# Side-chain changes in a minibinder against the Pcar_0065 MPN domain

The target was the MPN domain of UPF0758 protein Pcar_0065 from Syntrophotalea carbinolica.

Target sequence: RYTSPQAVFAHFHERLRDHKRERFIALLLDSKNRLLREVGISEGSLTASIVHPRDVFAPVVRESAAAVLFVHNHPSGDPSPSREDLDITQRLREVGELMGVRVLDHIIIGDEGYVSLADRGVL

Starting binder sequence: QPLPLRLGDGAFFPFPEPESFDVERLRKVLRVLFDLPNIRLDIRRDGNHFHAEVRARLDDGSLLEGDVFARIDDDGFVHLRNENFPIRPQ

Co-folded model of the target and the binder:
């Protein structure tokens, strides 16, 4: 279902564009990229102290997810990744490799568009 | 973050190399799942079975102690289970 950044943007854009705070969401997927569960991870600033790998990967283990995809919004409307966004993305990728869970992408939602960190070569 | 951690009957496939799953990889997994900076993990392996004794001092001075069991099944999945994980006051 969620096989491209455009599909993720289309689904989440209206839901997230008007939020005053950052929301970080994990999409837990099966081996066929079908949604198993949508997990809200945090609201507020995305620093290493707010998004903990445990909060992502404990649900991944409980649901036996094969893959995970991240979505969050920038209330500023600018989808450009911050250093913190890059740092947490790399950290979550490392944990995914440790646990045999593929981190497919991290989609950052702005007012008029999105950034896919997989398309940017970060993932 | 509620404690103690409940892992339930969770399982994962240690791709890309399931045959390489060992004590040190389990230690890293448990450090992620517990997310406690002063955690002690004493892990022993017997065949495809692992037993981790877990100890940590929490911020309020209380003691977390318990056991996590891991098992690699015939298909290469790692199953994690914790039995009892009481938090004990000082």
């Amino acid at each position: 279902r969620y096989t491209s950044p455009q599909a993720v943007f289309a689904h989440f854009h209206e839901r997230l564009r008007d939020h005053k705070r950052e929301r970080f969401i994990a999409l837990l997927l099966d081996s066929k990229n079908r949604l198993l569960r949508e997990v809200g991870i945090s609201e507020g600033s995305l620093t290493a102290s707010i998004v903990h790998p445990r909060d992502v990967f404990a649900p991944v283990v409980r649901e036996s997810a094969a893959a995970v995809l991240f979505v969050h919004n920038h209330p500023s409307g600018d989808p450009s990744p911050s250093r913190e966004d890059l740092d947490i993305t790399q950290r979550l990728r490392e944990v995914g490799e440790l646990m045999g869970v593929r981190v497919l992408d991290h989609i950052i939602i702005g007012d008029e568009g999105y950034v896919s960190l997989a398309d940017r070569g970060v993932l | 973050q509620p404690l103690p951690l409940r892992l339930g009957d969770g399982a994962f496939f240690p791709f890309p190399e399931p045959e390489s799953f060992d004590v040190e990889r389990l230690r890293k997994v448990l450090r992620v799942l517990f997310d406690l900076p002063n955690i002690r993990l004493d892990i022993r392996r017997d065949g495809n079975h692992f037993h981790a004794e877990v100890r940590a001092r929490l911020d309020d001075g209380s003691l977390l102690e318990g056991d996590v069991f891991a098992r690699i099944d015939d298909d290469g999945f790692v199953h994690l289970r914790n039995e009892n994980f009481p938090i004990r006051p000082q």

Every structure and outcome here came from prediction, and none was measured.

## Leu3→Glu and Gly10→Ile

With Leu3→Glu and Gly10→Ile in the binder, predicted affinity decreased. Both were loop positions: Leu3 had grazed the target's Arg54, and Gly10 its Val61. The mutant could not be placed reliably, so its contacts were unknown. A branched isoleucine may have strained a loop that relied on glycine's flexibility, but either change could have been responsible. The starting design remained the current lead.

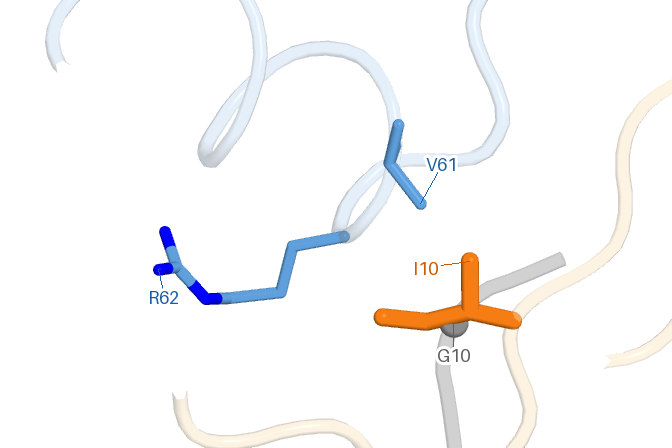
Gly10→Ile beside target Val61 and Arg62, with the old side chain gray, the new one orange and target residues blue. Here and below, any dashes link polar atoms that lie close in one sampled model; only those that persist from model to model count as bonds in the text.

## Arg6→Asp, Pro14→Arg and Lys28→Arg

This mutant combined Arg6→Asp, Pro14→Arg and Lys28→Arg, and the modelled interface improved greatly. In the binder's loop, Arg6 had only brushed target Arg62, whereas Asp6 hydrogen-bonded to it through its own backbone. On the first strand, Pro14 had made no lasting contact, and Arg14 lightly touched target Met99 and Gly100. The neighbouring binder Phe15 gained packing against Met99. On the first helix, Arg28 lay against target Leu98, as lysine had.

Removing a positive charge near Arg62 may have eased repulsion, and removing proline may have regularized the strand, but neither was tested alone. All three changes were carried forward.

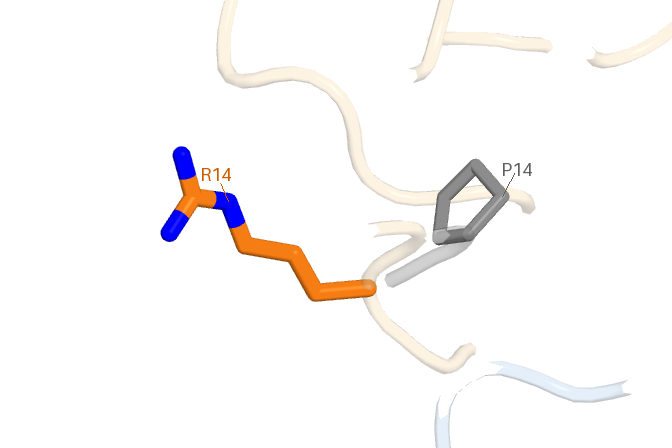
Pro14→Arg, with the old binder laid onto the new pose and no target residue close enough to draw.

## Phe12→Arg and Phe77→Trp

Together, Phe12→Arg and Phe77→Trp were predicted to be advantageous. On the binder's first strand, the backbone of Phe12 had hydrogen-bonded to target Ser64. Arg12 both bonded to and rested against Ser64, and added a backbone-to-backbone hydrogen bond with target Val61. On the fifth strand, Trp77 also reached Ser64, where the smaller phenylalanine had made no stable contact.

These gains apparently outweighed the loss of packing between binder Leu33 and target Met99. Both changes joined the current lead, with their separate contributions unresolved.

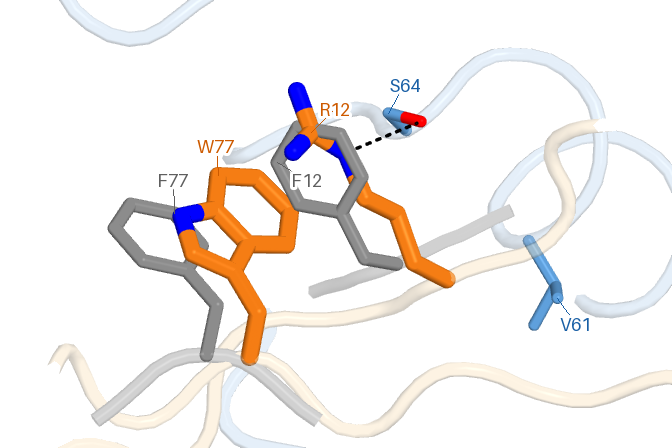
Phe12→Arg and Phe77→Trp with target Val61 and Ser64.

## Arg25→Thr

Arg25→Thr, on the binder's first helix, left predicted affinity about the same. Arginine had hydrogen-bonded to the backbone of target Leu98, a residue the shorter threonine scarcely reached. Hydrogen bonds from binder Arg12 to target Ser64 and from the binder's Leu33 backbone to target Arg54 also disappeared, while binder Pro16 settled against target Gly100. The Arg25 bond therefore seemed dispensable, though the change was not kept.

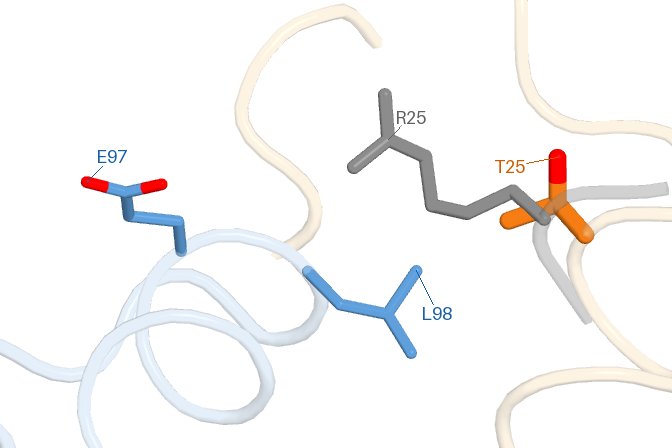
Arg25→Thr near target Glu97 and Leu98.

## Gly10→Tyr and Val29→Ser

The pairing of Gly10→Tyr with Val29→Ser was predicted to be severely damaging. Val29, on the binder's first helix, had nestled against target Leu98 and Met99, while loop residue Gly10 had skimmed target Val61 and Ser64. No dependable binding arrangement emerged for the mutant. A small polar serine probably suited that hydrophobic patch poorly, although the bulky replacement for glycine could also have been the cause. Both changes were dropped.

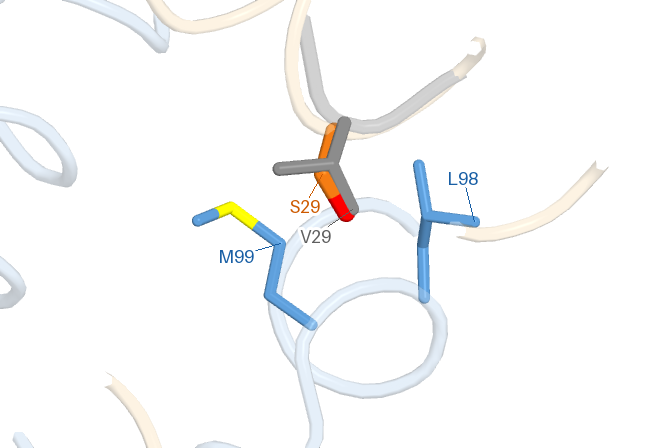
Val29→Ser with target Leu98 and Met99.

## Gln1→Leu

At the binder's N-terminus, Gln1→Leu was predicted to be tolerated, without benefit. Neither residue engaged the target consistently. Elsewhere, target Arg62 gained a salt bridge with binder Asp6 and a hydrogen bond with the binder's Leu7 backbone. Binder Pro16 met target Gly100, and binder Arg25 lost its bond to target Leu98. These shifts brought no net advantage, and Gln1 stayed.

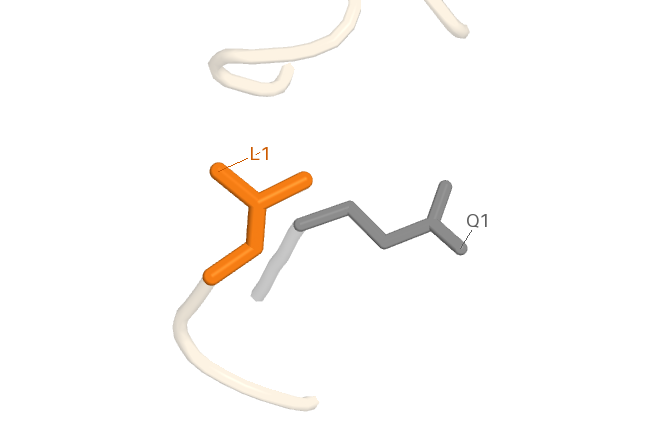
Gln1→Leu, with no target residue near enough to show.

## Asn82→Gln

After Asn82→Gln, predicted affinity increased. Neither side chain made a persistent target contact from this position on the binder's fifth strand, so the contacts did not explain the result. Glutamine generally suits strands better than asparagine does, which suggested an effect on the binder's own fold. The mutant became the current lead.

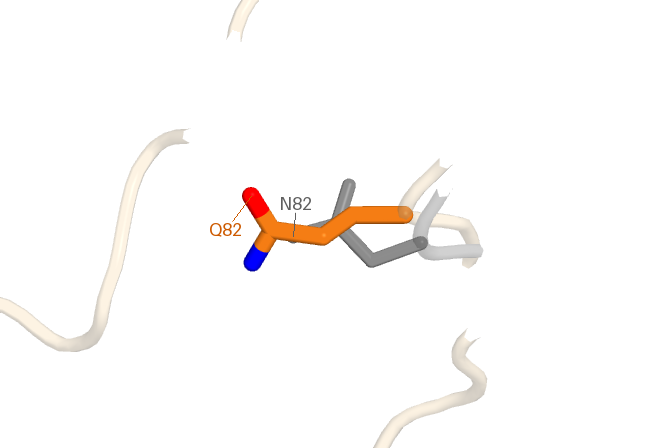
Asn82→Gln, with no target residue within drawing distance.

## Leu5→Trp, Leu33→Glu and Phe34→Tyr

When Leu5→Trp, Leu33→Glu and Phe34→Tyr were combined, the modelled interface deteriorated sharply. On the binder's first helix, Leu33 had covered target Phe57, Ala58 and Val61, and the Phe34 backbone had hydrogen-bonded to target Arg54. Loop residue Leu5 had brushed Arg54 and Ala58.

The mutant docked differently. Its Trp5 bonded to the backbone of target Ser45 and leaned on Leu46. Its Glu33 lay against target Leu46 and Thr47 and hydrogen-bonded to the latter, while Tyr34 made no lasting contact. A charge facing the hydrophobic patch plausibly displaced the binder, although that change was not isolated. None of the three was kept.

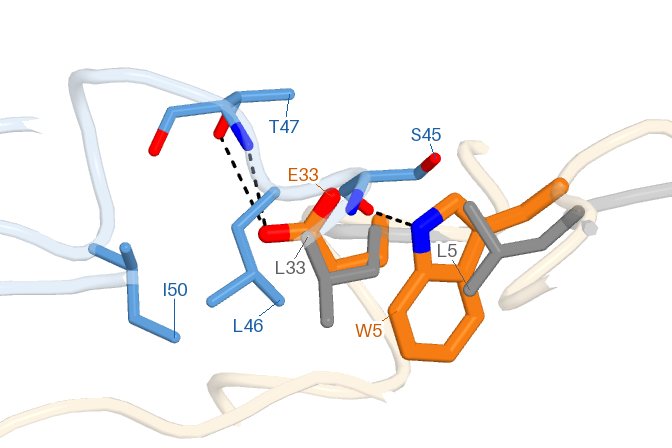
Leu33→Glu and Leu5→Trp with target Ser45, Leu46, Thr47 and Ile50, the old binder laid onto the new pose.

## Asn38→Asp and Glu65→Ser

Asn38→Asp and Glu65→Ser made little difference to predicted affinity. These binder positions, in a loop and on the fourth strand respectively, had no regular target partner before or after. Binder Phe13 lost its packing against target Val61 without evident cost. The current lead stood.

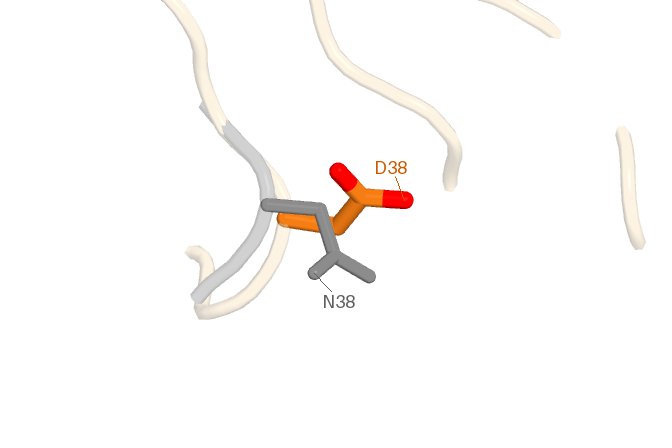
Asn38→Asp, with no target residue close enough to appear.

## Ser20→Ala and Leu64→Phe

With Ser20→Ala in a binder loop and Leu64→Phe on the fourth strand, predicted affinity held steady. Neither position engaged the target in either design. Binder Asp35 gained a hydrogen bond to target His52 while binder Leu33 lost packing against target Ala58, perhaps an even trade. The changes were set aside.

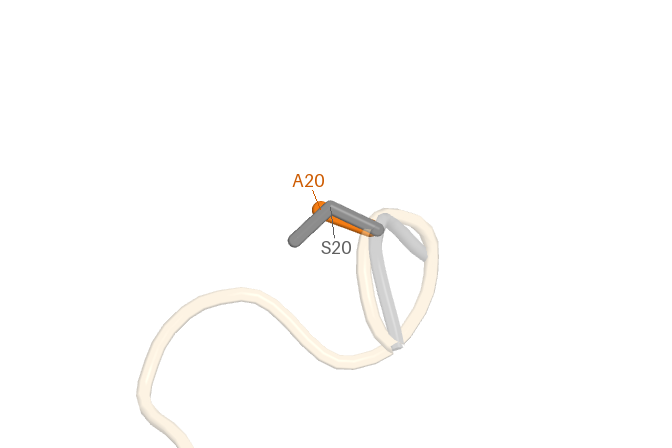
Ser20→Ala, with no target residue in range.

## Asp6→Tyr, Arg28→Val and Asp35→Trp

For the mutant carrying Asp6→Tyr, Arg28→Val and Asp35→Trp, predicted affinity decreased steeply. In the current lead, the Asp6 backbone bonded to target Arg62, Arg28 lay against target Leu98, and loop residue Asp35 rested on target Arg54. The mutant had no trustworthy placement. Removing acidic residues near target arginines may have spoiled the charge match, but the shorter valine or the bulk of tryptophan could also have mattered. All three were discarded.

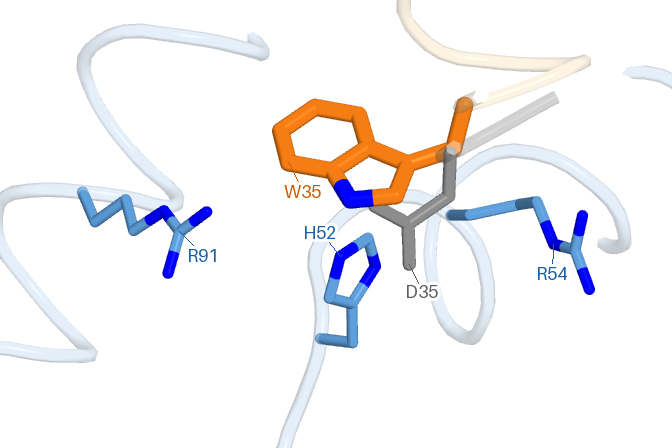
Asp35→Trp among target His52, Arg54 and Arg91.

## Asp6→Tyr, Leu7→Tyr and Phe34→Trp

As a set, Asp6→Tyr, Leu7→Tyr and Phe34→Trp were predicted to be tolerated. Binder Tyr6 kept the backbone hydrogen bond to target Arg62, so that bond did not require aspartate. Leu7 had only grazed target Val61 and Arg62, whereas Tyr7 packed against both and against Ala58, and hydrogen-bonded to target Arg54. Binder Leu3 and Pro4 also gained packing against Arg54, and Pro4 against Arg62.

However, binder Trp34 lost the backbone bond to Arg54, and Leu33 no longer rested on target Ala58. Gains in the loop seemingly offset losses on the helix, and the current lead was retained.

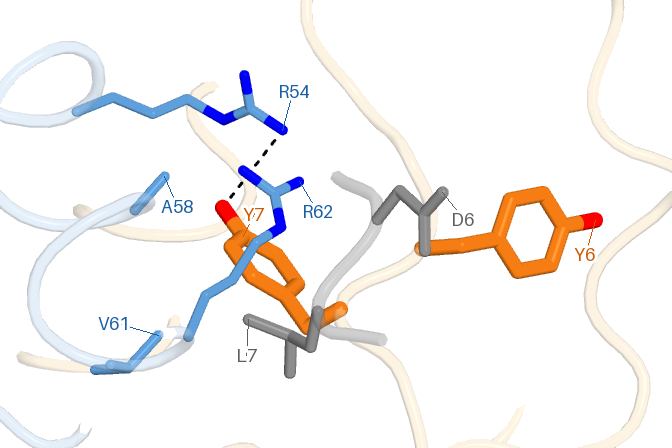
Leu7→Tyr and Asp6→Tyr with target Arg54, Ala58, Val61 and Arg62.

## Pro4→Ala and Asp35→Gly

Under the loop changes Pro4→Ala and Asp35→Gly, the modelled interface deteriorated. Binder position 4 brushed target Arg54 with either side chain. Asp35 had packed against that arginine, but Gly35 only skimmed it and target His52. New packing of binder Pro2 against Arg54, and of Phe15 against target Met99 and Gly100, did not compensate. Losing aspartate was a plausible cause, though both changes could also have loosened their loops. Neither was adopted.

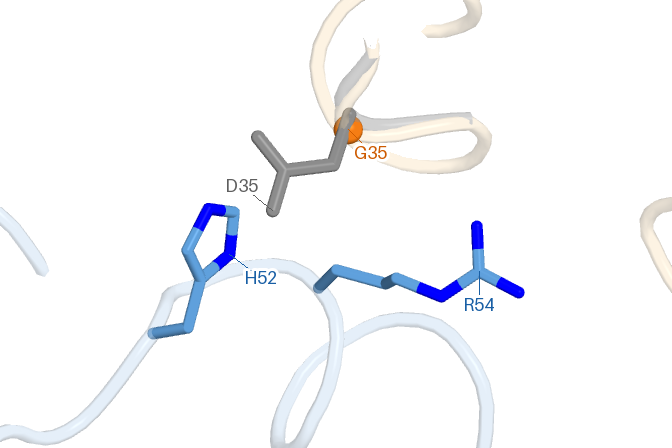
Asp35→Gly beside target His52 and Arg54.

## Arg31→Glu

The charge reversal Arg31→Glu was predicted to be neutral. Although it sat on the binder's first helix, neither side chain held a target contact, which probably explained why charge mattered so little there. Arg31 stayed.

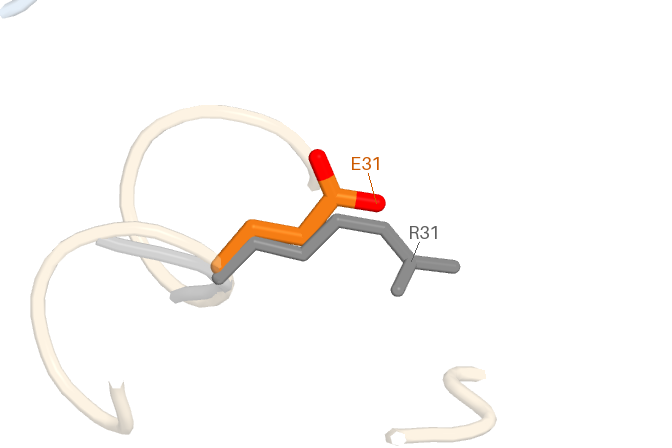
Arg31→Glu, with no target residue near enough to draw.

## Gln82→Leu

Gln82→Leu left predicted affinity essentially unchanged. Leucine, like glutamine, made no sustained target contact. Binder Asp6 exchanged its backbone bond to target Arg62 for a salt bridge, and binder Leu5 and Leu7 gained packing against target Arg54 and Ala58, respectively. Leucine also suits strands better than asparagine does, so the result fitted an effect on the fold rather than a need for an amide. Gln82 was retained.

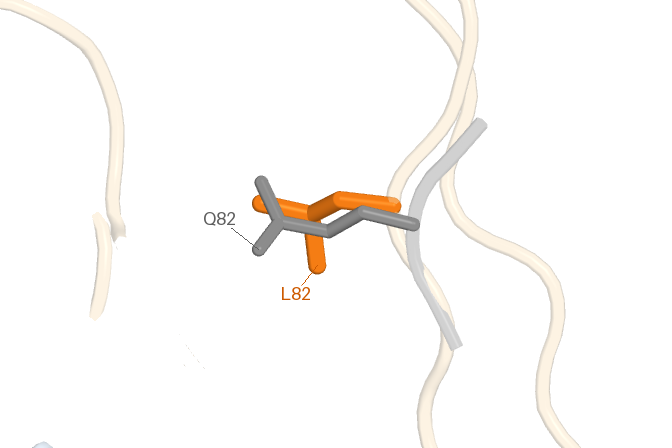
Gln82→Leu, with no target residue close enough to show.

## The overall best design and what the target wants

The best design carried Arg6→Asp, Phe12→Arg, Pro14→Arg, Lys28→Arg, Phe77→Trp and Asn82→Gln. Its interface was modelled with confidence and was greatly improved over the start.

Final sequence: QPLPLDLGDGARFRFPEPESFDVERLRRVLRVLFDLPNIRLDIRRDGNHFHAEVRARLDDGSLLEGDVFARIDDDGWVHLRQENFPIRPQ

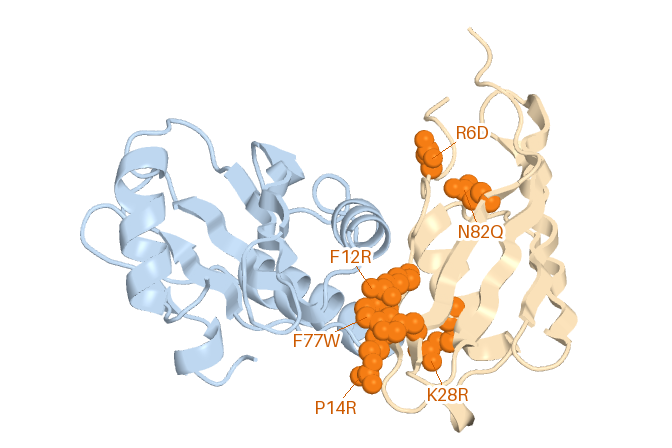
The whole final complex, with the target pale blue, the binder pale orange and side chains that differ from the start as orange spheres.

The predictions favor a hydrophobic face on the binder's first helix: Val29 against target Leu98 and Met99, Val32 against Val95, and Leu33 against Phe57, Ala58 and Val61. Beside it, the binder's aromatic Phe13 covered target Val61 and Met99, and the long side chain of Arg28 lay on Leu98.

Around that core, they favor binder Arg12 and Trp77 as a pair beside target Ser64, with backbone hydrogen bonds from binder position 12 to Val61, from 6 to Arg62, and from 3 and 34 to Arg54. They also lean toward aspartate at binder position 35, next to target Arg54, and glutamine or leucine over asparagine at 82.

The warnings are less certain, because each came from combined changes. In the binder, the predictions favor avoiding polar or charged residues at 29 and 33, bulky replacements for Gly10, glycine or tryptophan at 35, arginine at 6 and proline at 14.